# Side-chain replacements in a minibinder against NADH-quinone oxidoreductase subunit C

The target is bacterial NADH-quinone oxidoreductase subunit C.

Target sequence: MSKLLPKNQADQDRVHDLVTDMFKGYRIDRDATTETVLWLNSIAELPQVIKTLRIETGLQMDRLSDLTAYDNIDGADGPKRFVMVYQLYSMRFHSRIRVKVQVGETEKVPTITSFWRAANWLEREVYDLFGIVFEDHPDLRRIMMDERFQGHPLRKEYEMKDRQPFPDSLPVRIAARAPDLLNKE

Starting binder sequence: SFKERRDMLDMRRIVLFLMFQYPIKEPKLLKYFRKFTYAYGKNDYKNTLKYFKKFLKRFIKVYLN

Predicted starting complex, target first:
Amino acid sequence: MSKLLPKNQADQDRVHDLVTDMFKGYRIDRDATTETVLWLNSIAELPQVIKTLRIETGLQMDRLSDLTAYDNIDGADGPKRFVMVYQLYSMRFHSRIRVKVQVGETEKVPTITSFWRAANWLEREVYDLFGIVFEDHPDLRRIMMDERFQGHPLRKEYEMKDRQPFPDSLPVRIAARAPDLLNKE
Amino acid sequence: SFKERRDMLDMRRIVLFLMFQYPIKEPKLLKYFRKFTYAYGKNDYKNTLKYFKKFLKRFIKVYLN
């Protein structure tokens, strides 16, 4: 009988070692969940780094699990106001990496919608929440104008009632999680 | 762990849905929202869960009470 191997831990160790070797001169952290955190030196590198992580045979980070940001107001993660966070996943290796990069208040972020269509909506969320602009995003202005194409003179009054930029319903399976999450310790 | 990752993603979806559905101007809700998003971005499960609970309990009190 074969012995049970700690596959997920070994895969995360392998990712960390490979990323550390590939990205010399970058800040590379490892958090308590054993995930590698790759900090970019510039937001302009983002598309090329994403491409590299997708195609490197030992990584194959081909899924975008999440795209978010946080306000770095206390300066703990560097001098710039915001941090972008990209959570990537490999379907082949079941391994994860986070890519982080500092973004100034007025810096634009290259869109990654060319790599994942899901990034379209996720970038819209970040734009709505933080005001971070995504360069070349195909539908960014449509989010701001989601007023059902009302007539021209009434937009000013309608904008005052414009608190529904999120029309998608919450999936039933996600909504059912709230009671369980409230009772976790 | 994978369970914690799933929990964090579920919490994020719930918080964002509520934040965009209702005109949230209540100061504690905004405070908990900001602390939640910060903890989530840092992949800090314990604080993410802590501020998820504070946000949701306060939301219920303010809007569903």

All structures and binding changes here are computational predictions, not measurements.

## Trial 1: Y40A

Y40A is expected to hurt binding, so the starting design remains the parent, the best design so far. Tyr40, in the binder's second helix, hydrogen-bonds to target Asp66 and rests against Asp66 and Thr68. With alanine, the binder cannot be placed reliably, probably because a methyl group supplies neither the ring's surface nor its hydroxyl.

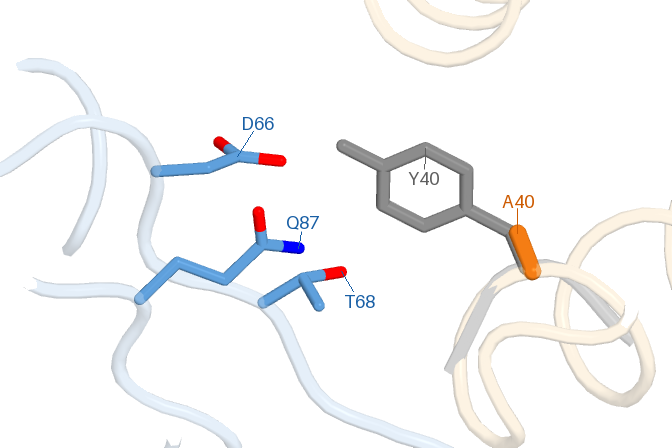
Y40A laid onto the parent's pose near target Asp66, Thr68 and Gln87, with the old side chain gray, the new one orange and target residues blue. Dashes in these pictures mark polar contacts in a single prediction; some don't hold up in repeat predictions, and the text doesn't count them.

## Trial 2: N43E

N43E is computed to be unfavorable and is dropped. From a binder loop, Asn43 hydrogen-bonds to target Asp31 and Thr33 and lies against Arg98. The variant has no dependable binding mode. Unlike an amide, a carboxylate cannot donate hydrogen bonds, and it may also repel Asp31.

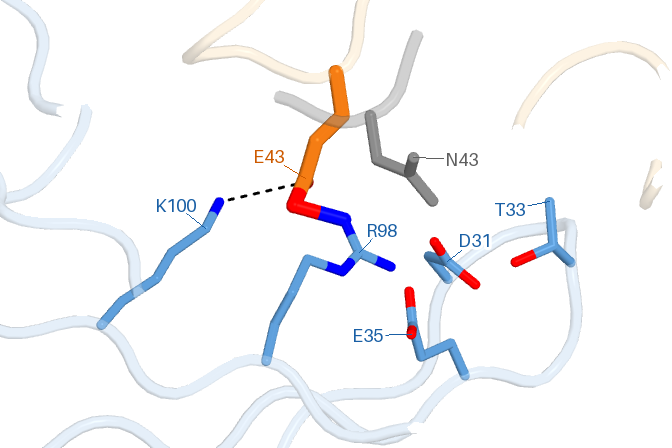
N43E beside target Asp31, Thr33 and Arg98.

## Trial 3: Y38R

The replacement Y38R is expected to hurt, and the parent stays. Tyr38, in binder helix 2, leans on target Tyr70, whereas arginine leaves the binder's placement uncertain. A flexible, charged side chain is plausibly a poorer partner for this aromatic surface.

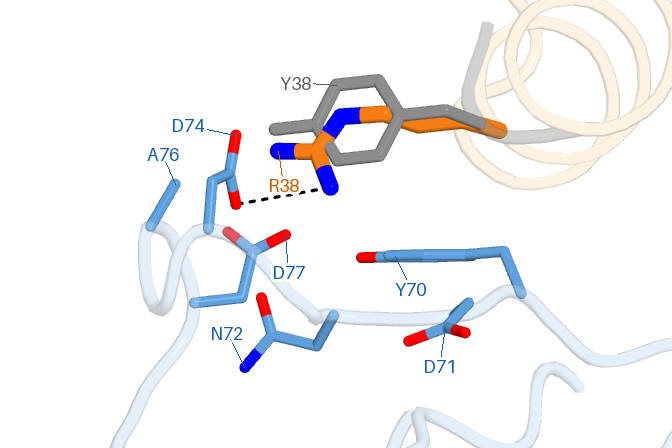
Y38R with target Tyr70, Asp71, Asp74 and Asp77.

## Trial 4: F52L

F52L, in binder helix 3, is computed to be unfavorable and is not kept. Phe52 contacts target Leu181, and no trustworthy complex emerges with leucine. Both side chains are hydrophobic, so the ring's size or flat shape may be what matters.

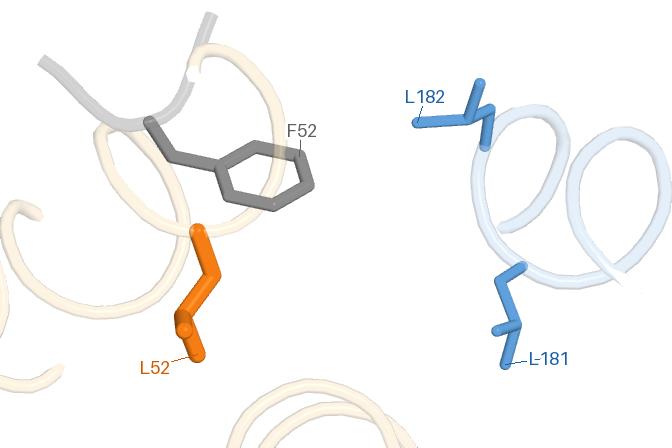
F52L next to target Leu181 and Leu182.

## Trial 5: Y38L

Y38L is computed to be roughly neutral, so the parent keeps its tyrosine. Binder Leu38 touches target Tyr70 just as Tyr38 does. Taken with the arginine result, this suggests that the position needs an uncharged packing surface, which does not have to be aromatic.

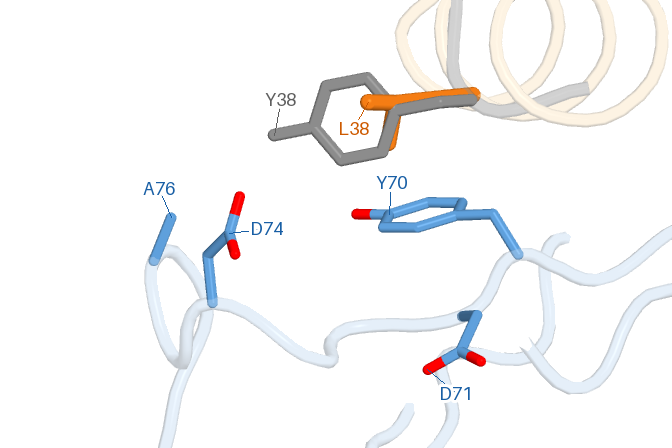
Y38L near target Tyr70 and Ala76.

## Trial 6: F20I

F20I is expected to help greatly, and this variant becomes the parent. In binder helix 1, Phe20 lies against target Asp128, Leu129 and Phe166, of which Ile20 retains only Leu129. Elsewhere, binder Phe33 and Thr37 gain contact with target Phe130, while binder Arg5 loses its hydrogen bond to target Gln87.

The smaller side chain may let helix 2 settle more closely onto the target. Looking only at the replaced residue would miss that possibility.

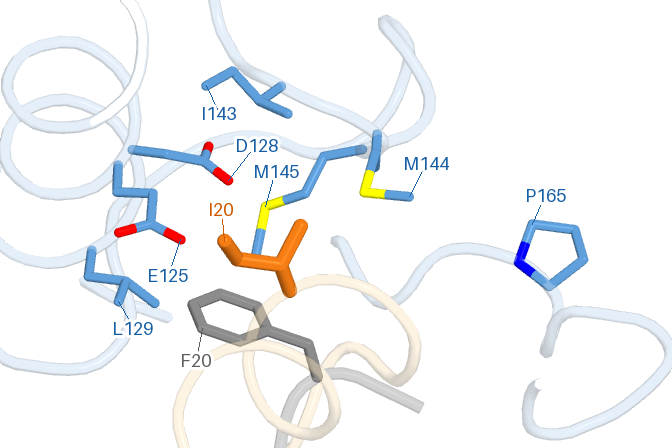
F20I among target Glu125, Asp128, Leu129 and Ile143.

## Trial 7: T37K

T37K is computed to be strongly unfavorable and is discarded. The parent's Thr37 sits against target Phe130, but with lysine the complex is no longer reliably modelled. A long, charged side chain probably fits poorly against this nonpolar spot.

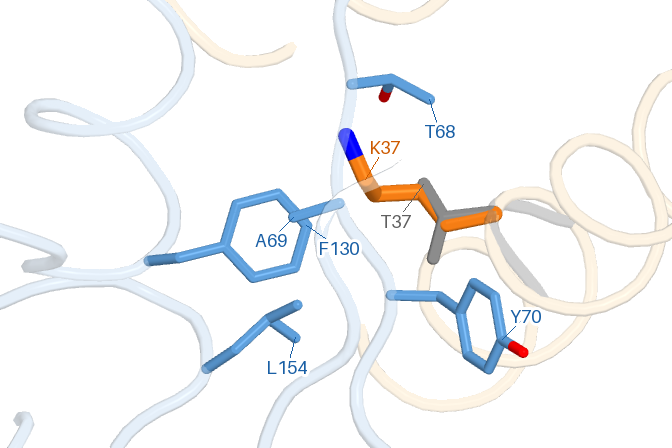
T37K laid onto the parent's pose near target Tyr70, Phe130 and Leu154.

## Trial 8: F17Y

Adding a hydroxyl through F17Y is expected to hurt, so the parent is unchanged. Phe17 of binder helix 1 meets target Leu170, while Tyr17 holds no consistent contact with the target. The cost of fitting a polar group into hydrophobic surroundings is one likely reason.

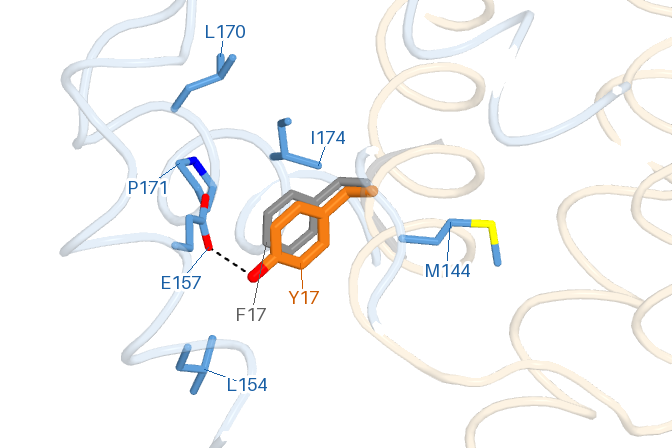
F17Y with target Met144, Leu170, Pro171 and Ile174.

## Trial 9: T37F

T37F is computed to be unfavorable and is set aside. Binder residue 37 trades target Phe130 for Leu154. Binder Arg5 regains its hydrogen bond to target Gln87, and binder Leu16 and Leu30 reach target Met144 and Met160, respectively.

However, binder Arg12, Ile20 and Phe33 lose their respective packing against target Asp66, Leu129 and Phe130. The bulky ring seems to rearrange the interface at a cost that the new contacts do not repay.

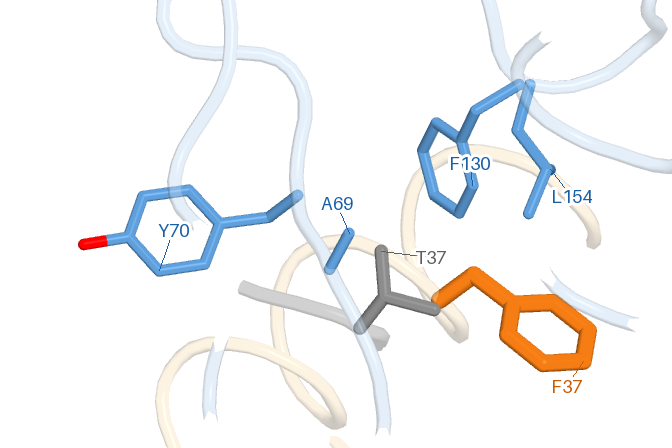
T37F beside target Ala69, Tyr70, Phe130 and Leu154.

## Trial 10: R12K

R12K is expected to help and is carried forward. Like arginine, Lys12 in binder helix 1 lies against target Asp66, forms a salt bridge with it and hydrogen-bonds to the backbone of target Leu67. The salt bridge to target Glu125 disappears.

Meanwhile, binder Arg34 gains a salt bridge with target Asp71, and binder Tyr38 reaches target Ile73. The slimmer cation may preserve the pairing with Asp66 while letting helix 2 fit better.

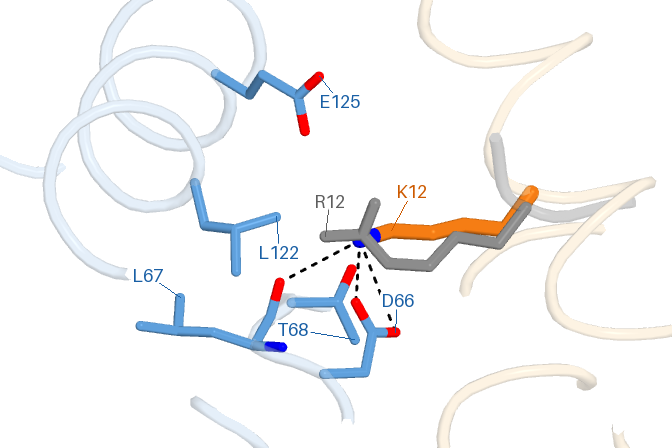
R12K near target Asp66, Leu67 and Glu125.

## Trial 11: R13D

The charge reversal R13D is expected to hurt badly, and the parent retains arginine. Binder Arg13, in helix 1, sits close to target Arg173, so an acid might seem to turn repulsion into attraction. Yet the variant finds no convincing placement, and the contacts do not explain why.

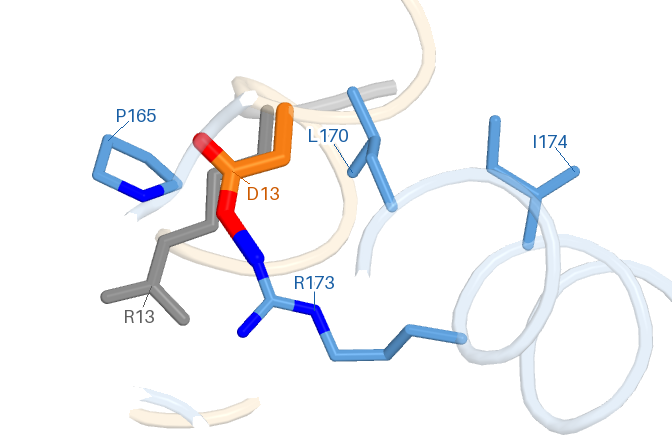
R13D with target Leu170, Arg173 and Ile174.

## Trial 12: D10E

D10E is computed to be highly unfavorable and is rejected. Asp10 in binder helix 1 both nestles against target Arg177 and forms a salt bridge with it. Glu10 keeps only the bridge.

Binder Lys53 gains packing against target Lys184 as binder Asp7 loses it. Binder Ile20 also parts from target Glu125, and the salt bridge from binder Arg34 to target Asp71 breaks. Since the charge is unchanged, the extra methylene presumably upsets the spacing.

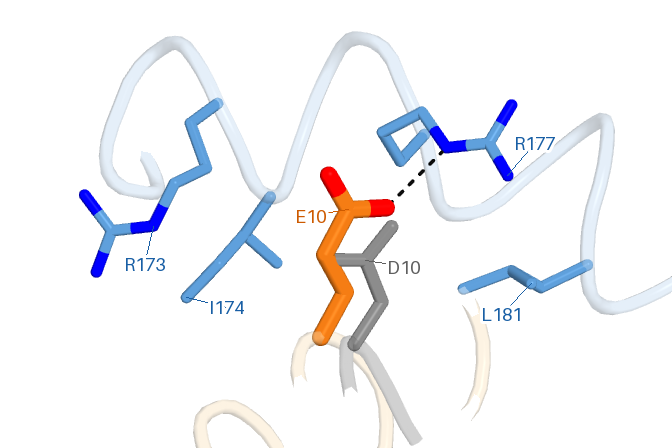
D10E beside target Arg173, Ile174 and Arg177.

## Trial 13: L16Y

L16Y is computed to be favorable, giving a new parent. In binder helix 1, Leu16 touches target Leu129, and Tyr16 extends that contact to Glu125. Binder Lys12 gains a salt bridge with target Glu125 while giving up its hydrogen bond to the target's Leu67 backbone. A ring with a polar tip may suit this boundary between hydrophobic and acidic surface.

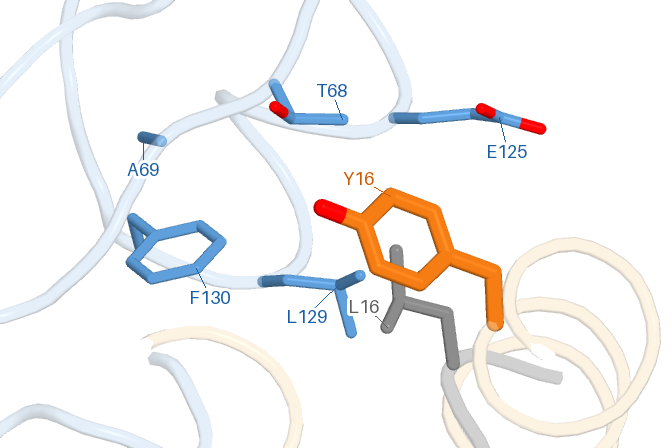
L16Y among target Glu125, Leu129 and Phe130.

## Trial 14: T37W

T37W is expected to hurt severely, so threonine stays. Binder Trp37 keeps the contact with target Phe130, adds Leu129 and Leu154, and hydrogen-bonds to Thr68, but the binder shifts on the target.

Binder Tyr16 gains a hydrogen bond to target Asp128, binder Ile20 leaves target Glu125 and Leu129 for Met144, and binder Phe33 also loses Leu129. Together with lysine and phenylalanine, tryptophan suggests that the parent's arrangement has little room for a larger residue here.

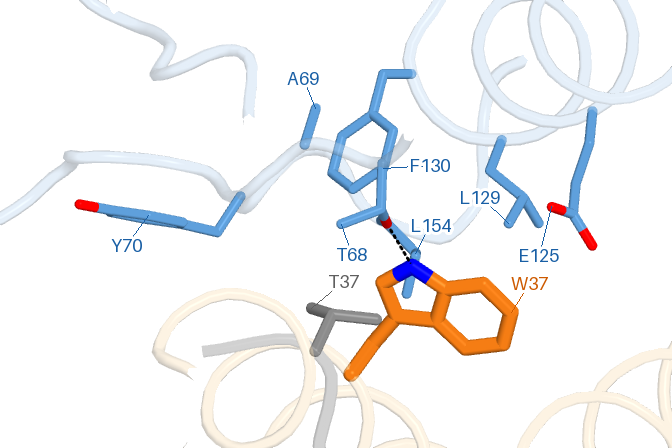
T37W with target Thr68, Leu129, Phe130 and Leu154.

## Trial 15: I14V

I14V is expected to make little difference and is not adopted. Ile14 of binder helix 1 touches target Ile174 and Arg177, while valine reaches only Ile174. Binder Asp10 also stops packing against Arg177. The retained hydrophobic contact appears to be enough at position 14.

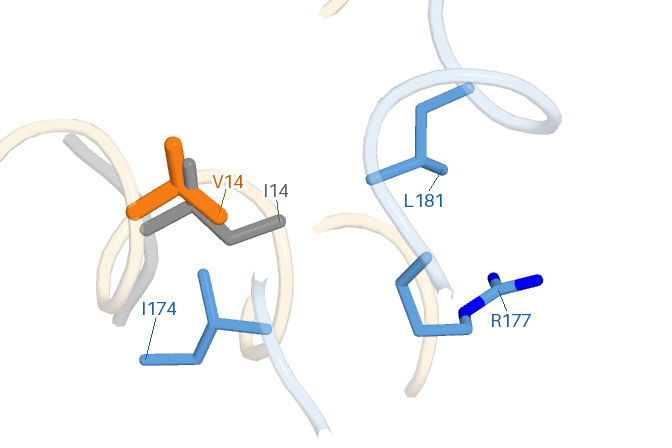
I14V near target Ile174, Arg177 and Leu181.

## Trial 16: P23G

P23G is computed to be favorable and is kept. Pro23, in a binder loop, rests on target Phe149, Met160, Gln164 and Phe166, whereas Gly23 makes no persistent target contact. Instead, binder Lys12 gains contact with target Thr68, and binder Met19 with target Leu129. The local losses do not explain the benefit, though a more flexible loop may let helix 1 seat better.

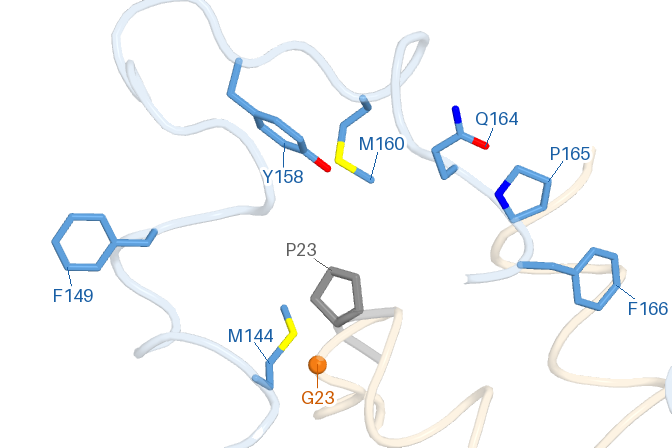
P23G beside target Phe149, Met160, Gln164 and Phe166.

## The resulting design

The best design overall is R12K/L16Y/F20I/P23G. It is predicted to bind far better than the start, with a confidently modelled interface.

Final binder sequence: SFKERRDMLDMKRIVYFLMIQYGIKEPKLLKYFRKFTYAYGKNDYKNTLKYFKKFLKRFIKVYLN

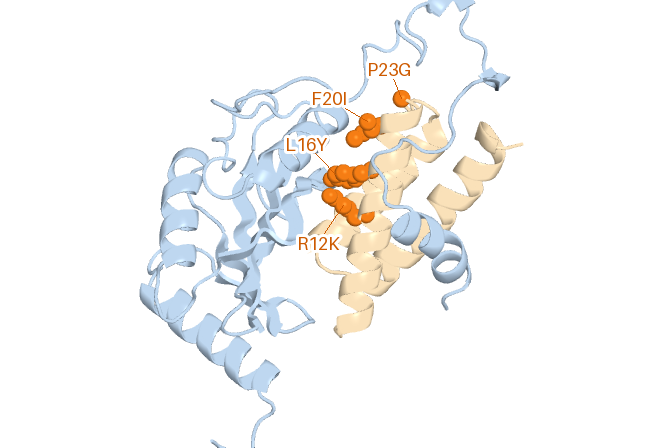
The whole final complex, with the target pale blue, the binder pale orange and the side chains that differ from the start as orange spheres.

## What this target wants from a binder

On binder helix 1, the predictions favor charges of the appropriate size: Asp10 against target Arg177, and Lys12 against target Asp66 and Glu125. Around target Leu129, they prefer tyrosine at binder position 16 and compact, hydrophobic isoleucine at 20, followed by glycine at loop position 23. Binder Phe17 suits target Leu170, and position 14 accepts isoleucine or valine.

Further along the binder, they favor a small residue like Thr37 against target Phe130, and tyrosine or leucine at 38 against target Tyr70. Binder Tyr40 and Asn43 supply hydrogen bonds to target Asp66 and Asp31, respectively, and binder Phe52 supplies a ring against target Leu181.

The predictions disfavor bulk at binder position 37, arginine at 38, acids at 13 or 43, a longer acid at 10, a hydroxyl at 17, and trimming Tyr40 to alanine or Phe52 to leucine. Overall, they appear to reward the fit of the whole binder more than extra contacts at any one residue.